Interviewer: The binder covers a surface of loops and neighbouring helices on tRNA adenosine deaminase from an unclassified Streptomyces.

The target sequence is: MYFAALLARTEDGWQASDTELDNVETLADLADLAREAAVDDDTVLALIEQEDAWFGVVRVDGEDDPRVFVSDGIAAGRSSYGAMLVDELIGRDDSDTEDLDSLNLDGTEDGEPEPAEDEDAAPGSEPLVPRGPVGDPGILSDLGVTHRELLALDGDALSTLADALGCTDVLEAVR

The starting minibinder, 63 residues long, is: SAERMREKRELIEWHYNFYMLVLRELLKRLARAGGAARERILRMIERNREYFVKSVRRVLAAN

Co-folded model of the target and the binder:
């Protein structure tokens, strides 16, 4: 369903980690795995893509808090992996999800609820996360991918990122 | 340079817009919440603010 890979920065470019990412439940766990893959406390990227839906970037620099960018917060929130990333961006604690999810009424997007919302109306069952990109669009700016470039990516985004980062061969070897 | 300042301004505006959008929704939910739900929403509001501040500091520190 989705693709995920860890890429650790090296003197010669990037190297892929064969760390298993399918069982990650929290961003903290992902960050710990990334730090284990790091070379000399240098940058590690987790690249995630769900075909035809969304992509995500998680960046870990040493012991700093992880940085996250998600191309479409609504689309990502429909998967457990994407929801993990989105929940961190909105400040949700792991222990707090049940009641707030009930208040969100996430099922309202199934085409059953109200027609188009009036912008002047009282708040309805809008998702907490906005549609479209969320997180840090500058997450790769120092690596040569500007915030404008990242926000403009559409289909085939990880291939485009790999070209820009210089890790196409490394990424293709693990896909 | 002028290009670097424009990039920083655009990123700060982006982070501010995201911060405000999440905050507005949390405040709507806070008005309906009591008990434990209210306390959870207050923590999320504080974390949203902290994320915004951290993000701005990161933009301003970048070359």
């Amino acid at each position: 369903m989705y693709f995920a890979a860890l890429l650790a920065r090296t003197e010669d470019g990037w190297q892929a980690s064969d760390t298993e990412l399918d069982n990650v439940e929290t961003l903290a766990d992902l960050a710990d795995l990334a730090r284990e893959a790091a070379v000399d406390d240098d940058t590690v990227l987790a690249l995630i893509e769900q075909e035809d839906a969304w992509f995500g970037v998680v960046r870990v620099d040493g012991e700093d808090d992880p940085r996250v960018f998600v191309s479409d917060g609504i689309a990502a929130g429909r998967s457990s992996y994407g929801a993990m990333l989105v929940d961190e961006l909105i400040g949700r604690d792991d222990s707090d999800t049940e009641d707030l999810d009930s208040l969100n009424l996430d099922g309202t997007e199934d085409g059953e609820p109200e027609p188009a919302e009036d912008e002047d109306a009282a708040p309805g069952s809008e998702p907490l996360v906005p549609r479209g990109p969320v997180g840090d669009p500058g997450i790769l700016s120092d690596l040569g991918v500007t915030h404008r470039e990242l926000l403009a990516l559409d289909g085939d985004a990880l291939s485009t990122l790999a070209d820009a980062l210089g890790c196409t061969d490394v990424l293709e070897a693990v896909r | 340079s002028a290009e670097r300042m424009r990039e920083k301004r655009e990123l700060i505006e982006w982070h501010y817009n995201f911060y405000m959008l999440v905050l507005r929704e949390l405040l709507k939910r806070l008005a309906r919440a009591g008990g434990a739900a209210r306390e959870r929403i207050l923590r999320m509001i504080e974390r949203n603010r902290e994320y915004f501040v951290k993000s701005v500091r990161r933009v301003l520190a970048a070359n």

What is that surface like?

Designer: It is a nonpolar, proline-rich strip with charged edges. The binder's first helix follows the strip, and its second faces several aspartates. All structures and outcomes here are computed, with no experimental confirmation.

Interviewer: Does R58M strengthen predicted binding to the target?

Designer: No, predicted binding gets weaker. Binder R58, on the second helix, forms a salt bridge with target D136 despite lying beside the positive R67. Methionine still touches R67 but cannot make the bridge, which probably matters more than relieving the repulsion. Binder F18 and M44 also lose contacts. The starting design remains the running best.

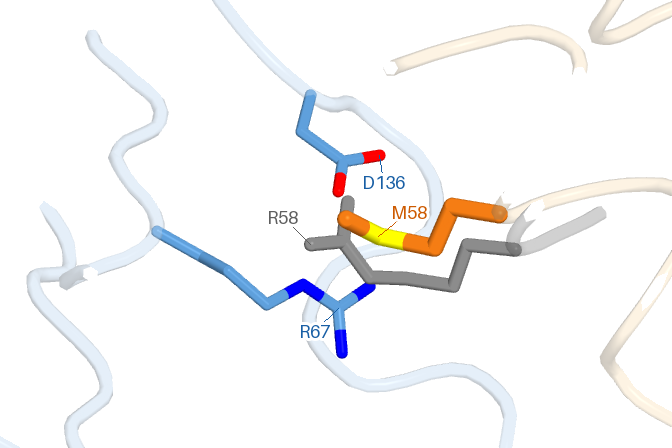
R58M beside target R67 and D136, with the old side chain gray, the new one orange and target residues blue. The close-ups each come from a single predicted structure, whose polar contacts are dashed; the discussion ignores those that don't recur across predictions.

Interviewer: Does E25Q hurt the binder's predicted binding?

Designer: No, it is predicted to help. On the first helix, binder E25 sits near another negative charge, target E126. Glutamine is similar in size and still rests against target L128, so removing the repulsion is the likely benefit. This becomes the running best.

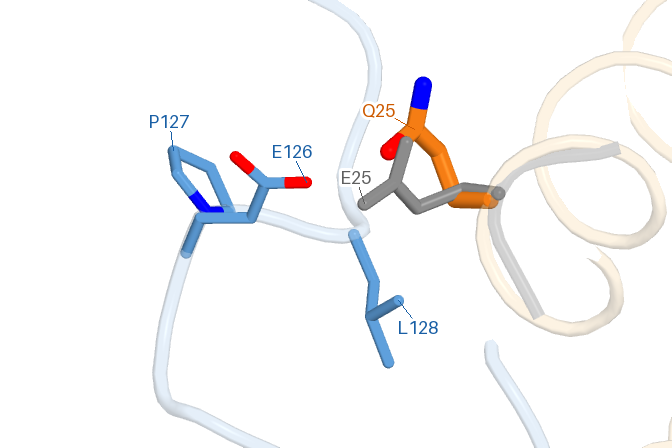
E25Q near target E126, P127 and L128, with the old binder laid onto the new pose.

Interviewer: Before I put E10I on the order sheet, is it expected to hurt binding?

Designer: Yes, predicted binding suffers badly. Binder E10, on the first helix, hydrogen-bonds to target H147 and pairs with R148. Isoleucine can do neither and only grazes them. The pose shifts, and although binder E7 picks up those polar interactions, L11 loses target P137 and G138. E10 stays.

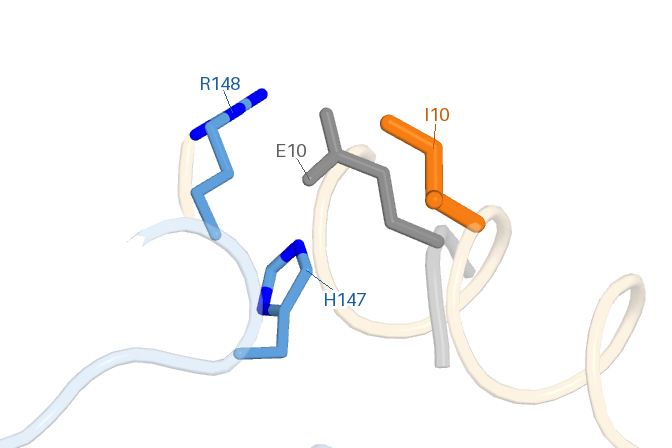
E10I beside target H147 and R148.

Interviewer: Is the W14F variant predicted to bind worse?

Designer: No, better in the prediction. Midway along the first helix, tryptophan lies against target P133, V134, G135 and P137. Phenylalanine gives up G135 but reaches L151, suggesting that the smaller ring fits this nonpolar patch well. Binder Y51 also gains a hydrogen bond to the target's G135 backbone, while binder L11 loses G138. The running best now carries W14F+E25Q.

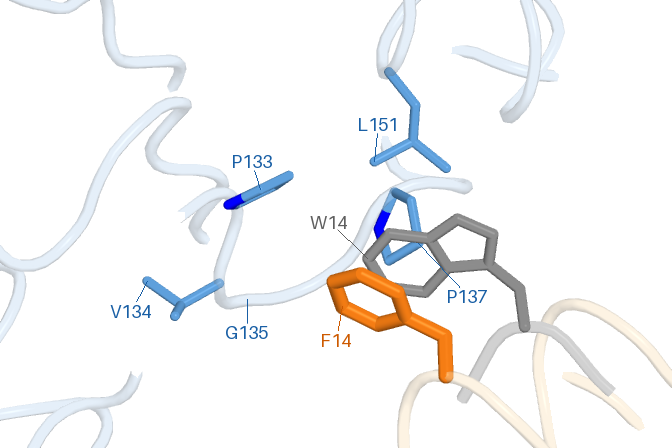
W14F among target P133, V134, G135, P137 and L151.

Interviewer: Does L11K strengthen the modelled binding?

Designer: No, it is predicted to get far weaker. Binder L11, on the first helix, nestles against target P137 and H147. With lysine, the binder cannot be placed reliably, so its new contacts are unknown. Burying a charge there is plausibly costly, and leucine stays.

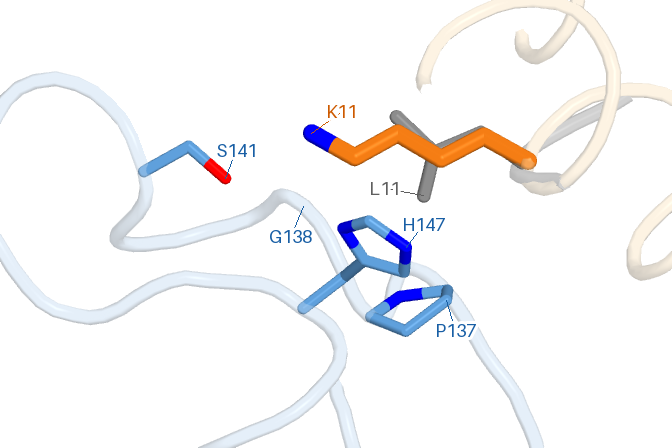
L11K laid onto the earlier design's pose, near target P137, G138, S141 and H147.

Interviewer: Does R6L+V22M+R29K hurt predicted binding?

Designer: No, it comes out essentially unchanged. All three are on the first helix. R6L removes a positive charge near target R148, and V22M adds target L128 to its I90 contact. R29K trades a salt bridge with target D101 and a hydrogen bond to the E126 backbone for one to N104. Binder Q25 also loses its contacts. Gains and losses may cancel, and none of these mutations is kept.

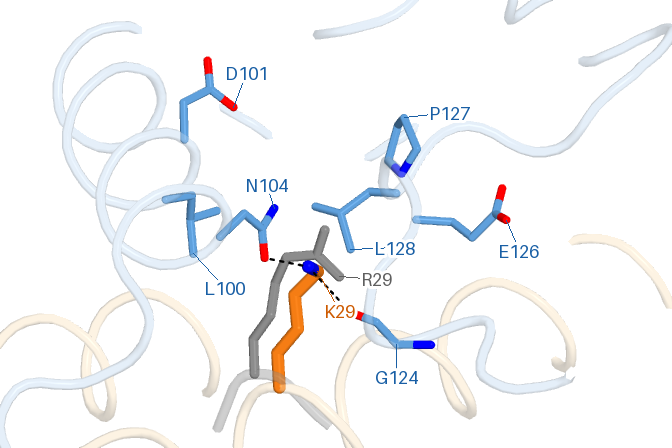
R29K near target D101, N104, E126 and L128.

Interviewer: Before I order M5E+F14W+A37R, should I expect it to hurt binding?

Designer: Yes, computed binding suffers. Binder position 5 has no stable contact either way. Tryptophan keeps phenylalanine's partners and adds target G135, while A37R, on the second helix, exchanges contact with target L103 for a salt bridge to D93. These contacts don't explain the decline, and no single mutation can be blamed. The running best stands.

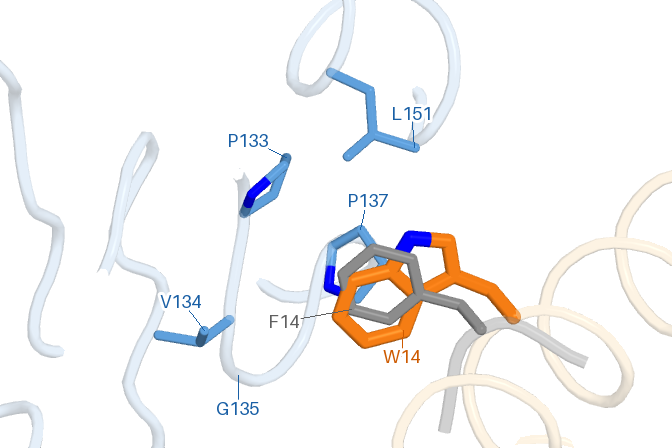
F14W among target P133, V134, G135, P137 and L151.

Interviewer: Is the R32A variant expected to bind worse?

Designer: No, about equally, by prediction. Binder R32, at the end of the first helix, touches target N104, whereas alanine has no lasting partner. That contact seems dispensable, but the mutation isn't carried forward.

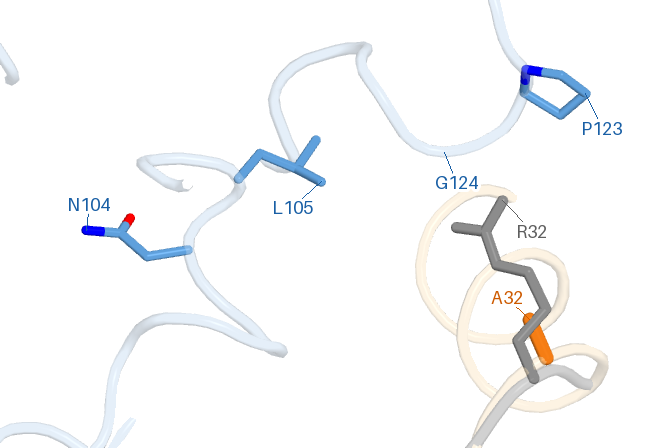
R32A near target N104, L105, P123 and G124.

Interviewer: Does R6E strengthen computed binding?

Designer: No, predicted binding stays about the same. Reversing the charge at binder position 6 removes a possible repulsion from target R148, but glutamate only brushes that residue and forms no salt bridge. The two may be too loosely engaged to matter. R6 stays.

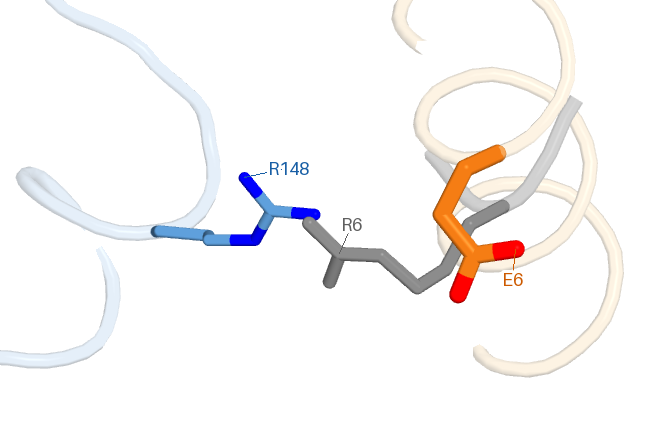
R6E beside target R148.

Interviewer: Does E7D+L21H+A37R hurt the modelled binding?

Designer: No, the prediction is that it helps. On the first helix, D7 keeps glutamate's contact with target H147 and adds a salt bridge to R148. H21 lies against target P130 as leucine does, but its polar ring also hydrogen-bonds to the backbone of P127 and L128. R37 loses alanine's contact with target L103 and finds no steady replacement. The new polar bonds could explain the gain, though no mutation is tested alone. All three join the running best.

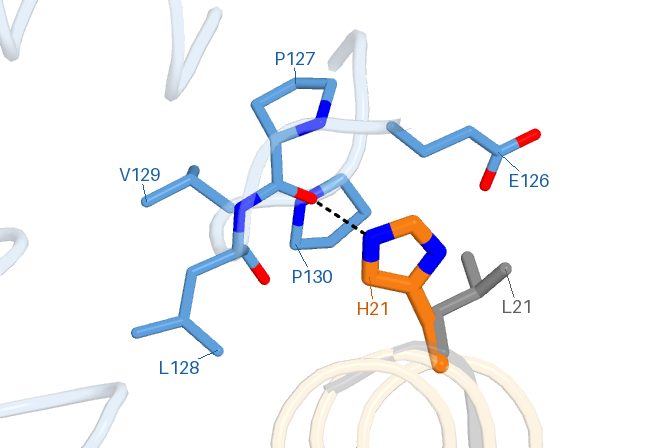
L21H beside the target stretch from E126 to P130.

Interviewer: Before D7L+V22W+A33Y goes on the order sheet, is it predicted to hurt?

Designer: Yes, modelled binding suffers greatly. D7L forfeits the salt bridge with target R148. The bulky W22 reaches beyond target I90 to L128 and P130, and Y33, in the binder's loop, only skims target G124. The binder shifts, with F14 losing target V134 and F18 losing L89 and I90. Crowding and the lost charge could both contribute. Nothing is kept.

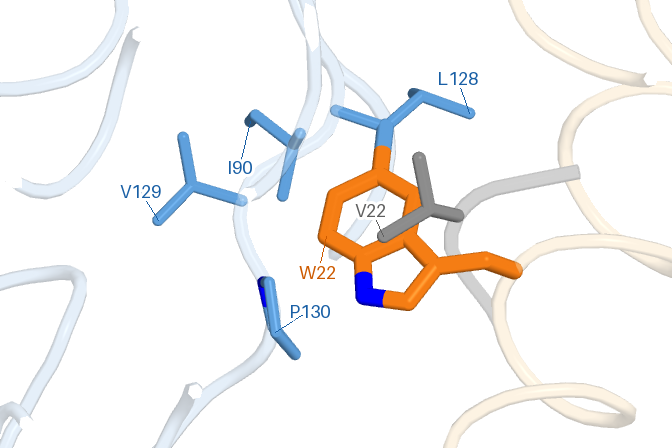
V22W near target I90, L128, V129 and P130.

Interviewer: Is the R37Y variant going to bind worse in the prediction?

Designer: No, it is predicted to bind about equally. Tyrosine reaches target E119, where binder R37 has no regular partner, but that contact appears to add little. The running best keeps arginine.

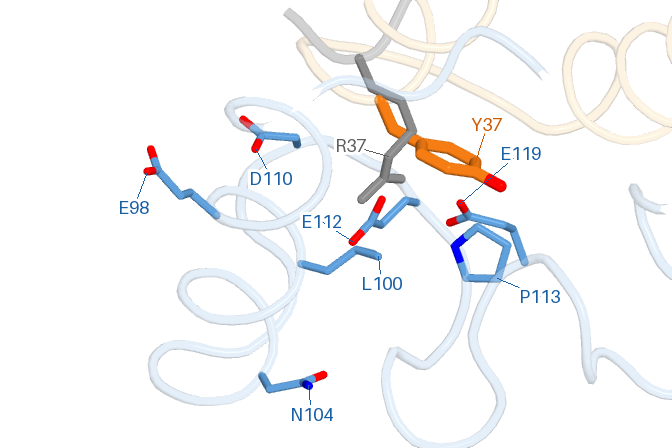
R37Y with target residues including E98, L100, N104 and E119.

Interviewer: Does L11I strengthen predicted binding?

Designer: No, computed binding stays about the same. Isoleucine meets target P137 and H147 just as leucine does. Set beside the lysine result, this suggests that nonpolar character matters more here than exact branching. L11 is retained.

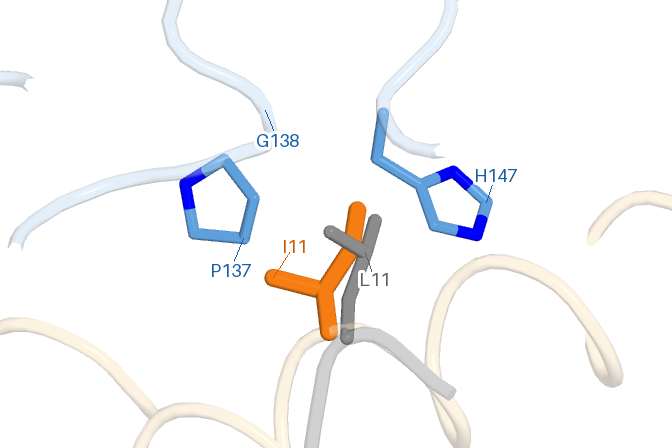
L11I beside target P137, G138 and H147.

Interviewer: Does F14W+F18Y+R40G hurt computed binding?

Designer: Yes, it is predicted to hurt. W14 gains a hydrogen bond to the target's G135 backbone but loses V134. One helical turn along, Y18 bonds to the target's L89 backbone but loses I90. On the second helix, R40G drops contact with target D96, and glycine may loosen the helix. Whichever is responsible, added hydrogen bonds don't ensure improvement. The running best is unchanged.

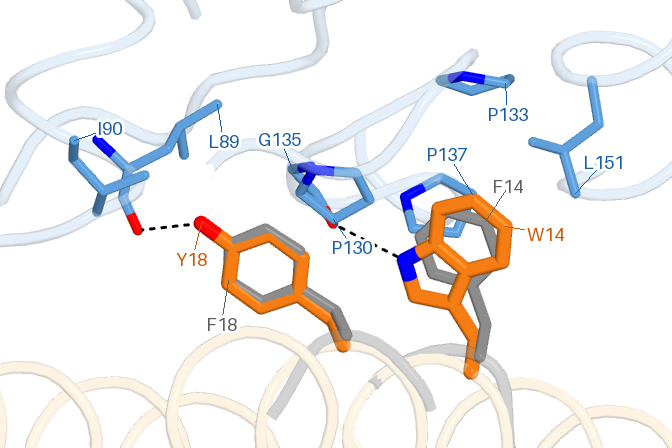
F14W+F18Y among target L89, I90, P130, P133, G135 and P137.

Interviewer: Before I order F14Y+H15S+F18L, tell me: does it hurt predicted binding?

Designer: Yes, binding is expected to suffer. Y14 hydrogen-bonds to the backbone of target P133 and V134, which phenylalanine simply lies against. The short S15 loses histidine's contact with target D136. L18 keeps target P130 and V134 but no longer reaches L89 and I90. Reduced packing is a plausible cause, and the design is set aside.

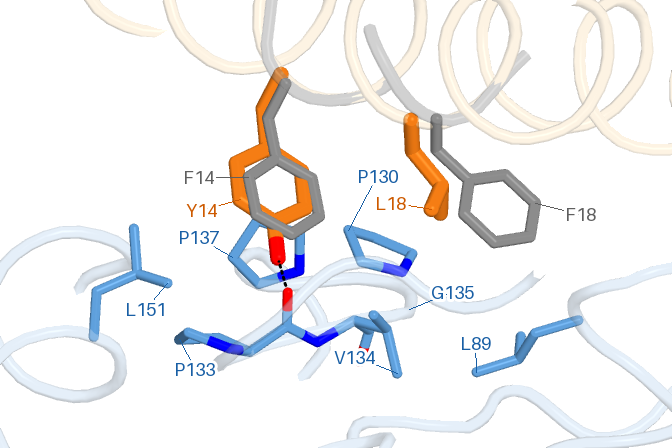
F14Y+F18L among target L89, P130, P133, V134 and P137.

Interviewer: Is the R6W+E10R+F18L variant expected to bind worse?

Designer: Yes, worse, as modelled. W6 leaves target R148 and finds no stable partner. E10R loses the bonds to target H147 and R148 and puts positive charge beside the latter. L18 again misses target L89 and I90. Both losses echo earlier designs, but their shares cannot be separated. The running best holds.

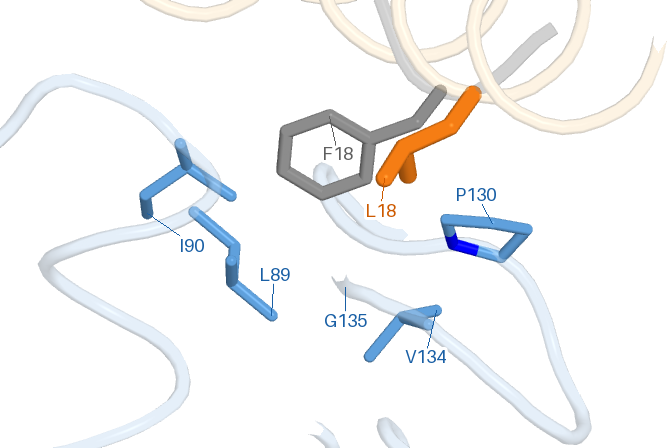
F18L near target L89, I90, P130 and V134.

Interviewer: Does F14W+R29E+R37E strengthen the modelled binding?

Designer: No, the prediction stays about the same. W14 again exchanges target V134 for a hydrogen bond to the G135 backbone. R29E loses a salt bridge with target D120 and contact with L128, while binder position 37 remains unengaged. Tryptophan therefore seems tolerable in some combinations. None of this is carried forward.

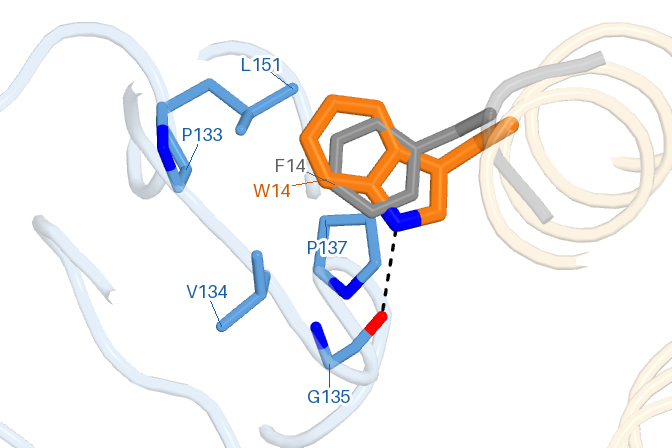
F14W beside target P133, V134, G135, P137 and L151.

Interviewer: Does R47F hurt predicted binding?

Designer: No, modelled binding is essentially unchanged. On the second helix, binder R47 pairs with target D93 and D96 and hydrogen-bonds to the G91 backbone. Phenylalanine instead leans on target I90 and G91. Nonpolar contact may compensate, or those salt bridges may be worth little in competition with water. R47 stays.

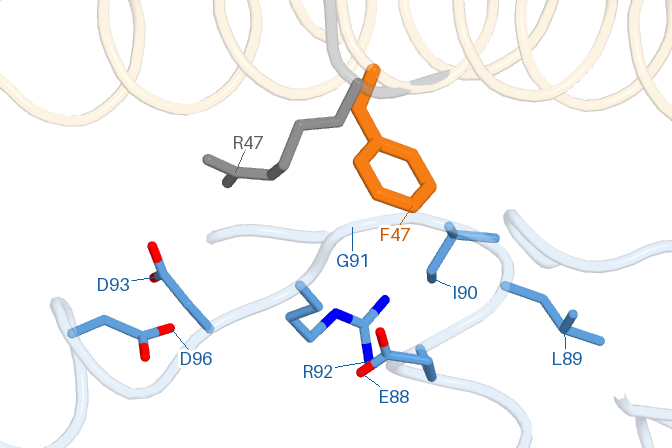
R47F near target I90, G91, D93 and D96.

Interviewer: Before I put K54V on the order sheet, is it expected to hurt binding?

Designer: No, it's predicted to be essentially neutral. Binder K54, on the second helix, forms a salt bridge with target D65, and valine makes no consistent contact. That bridge apparently contributes little. The running best keeps lysine.

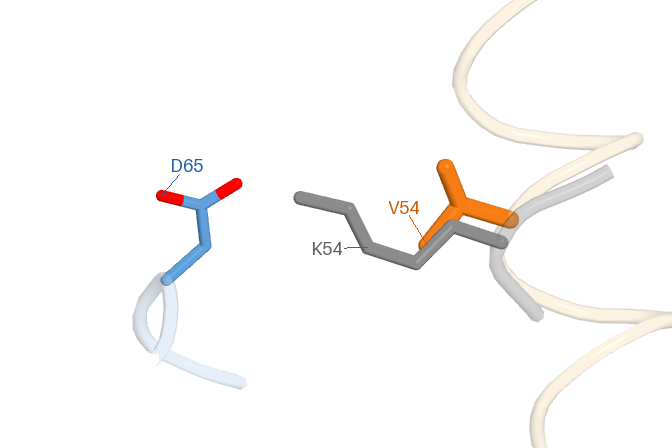
K54V beside target D65.

Interviewer: Which design comes out best overall?

Designer: The one carrying E7D+W14F+L21H+E25Q+A37R, which is predicted to bind far better than the start and has a confidently modelled interface.

Its sequence is: SAERMRDKRELIEFHYNFYMHVLRQLLKRLARAGGARRERILRMIERNREYFVKSVRRVLAAN

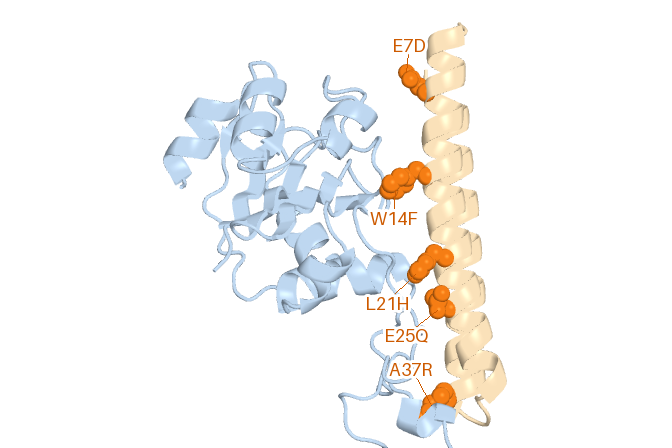
The whole final complex, with the target pale blue, the binder pale orange and side chains that differ from the start as orange spheres.

Interviewer: So what does this target want from a binder?

Designer: The predictions favor a first helix with a nonpolar centre. That means leucine or isoleucine at binder position 11, against target P137 and H147, and phenylalanine at 14, by target P133, V134 and L151. They also seem to favor phenylalanine at 18, spanning target L89, I90, P130 and V134, although that evidence comes only from combined mutations.

Around that centre, they favor matched polar groups: glutamate at binder position 10 for target H147 and R148, and neutral glutamine at 25 beside target E126. Aspartate at 7 and histidine at 21 are supported only as part of a group. On the second helix, binder R58 looks worth keeping for its bridge to target D136, while positions 37, 47 and 54 tolerate the replacements tried, as do 6, 29 and 32 on the first.

The predictions argue against lysine at binder position 11, removing the acid at 10 and placing an acid at 25. Less certainly, they disfavor a smaller side chain at 18 or one as bulky as tryptophan at 22.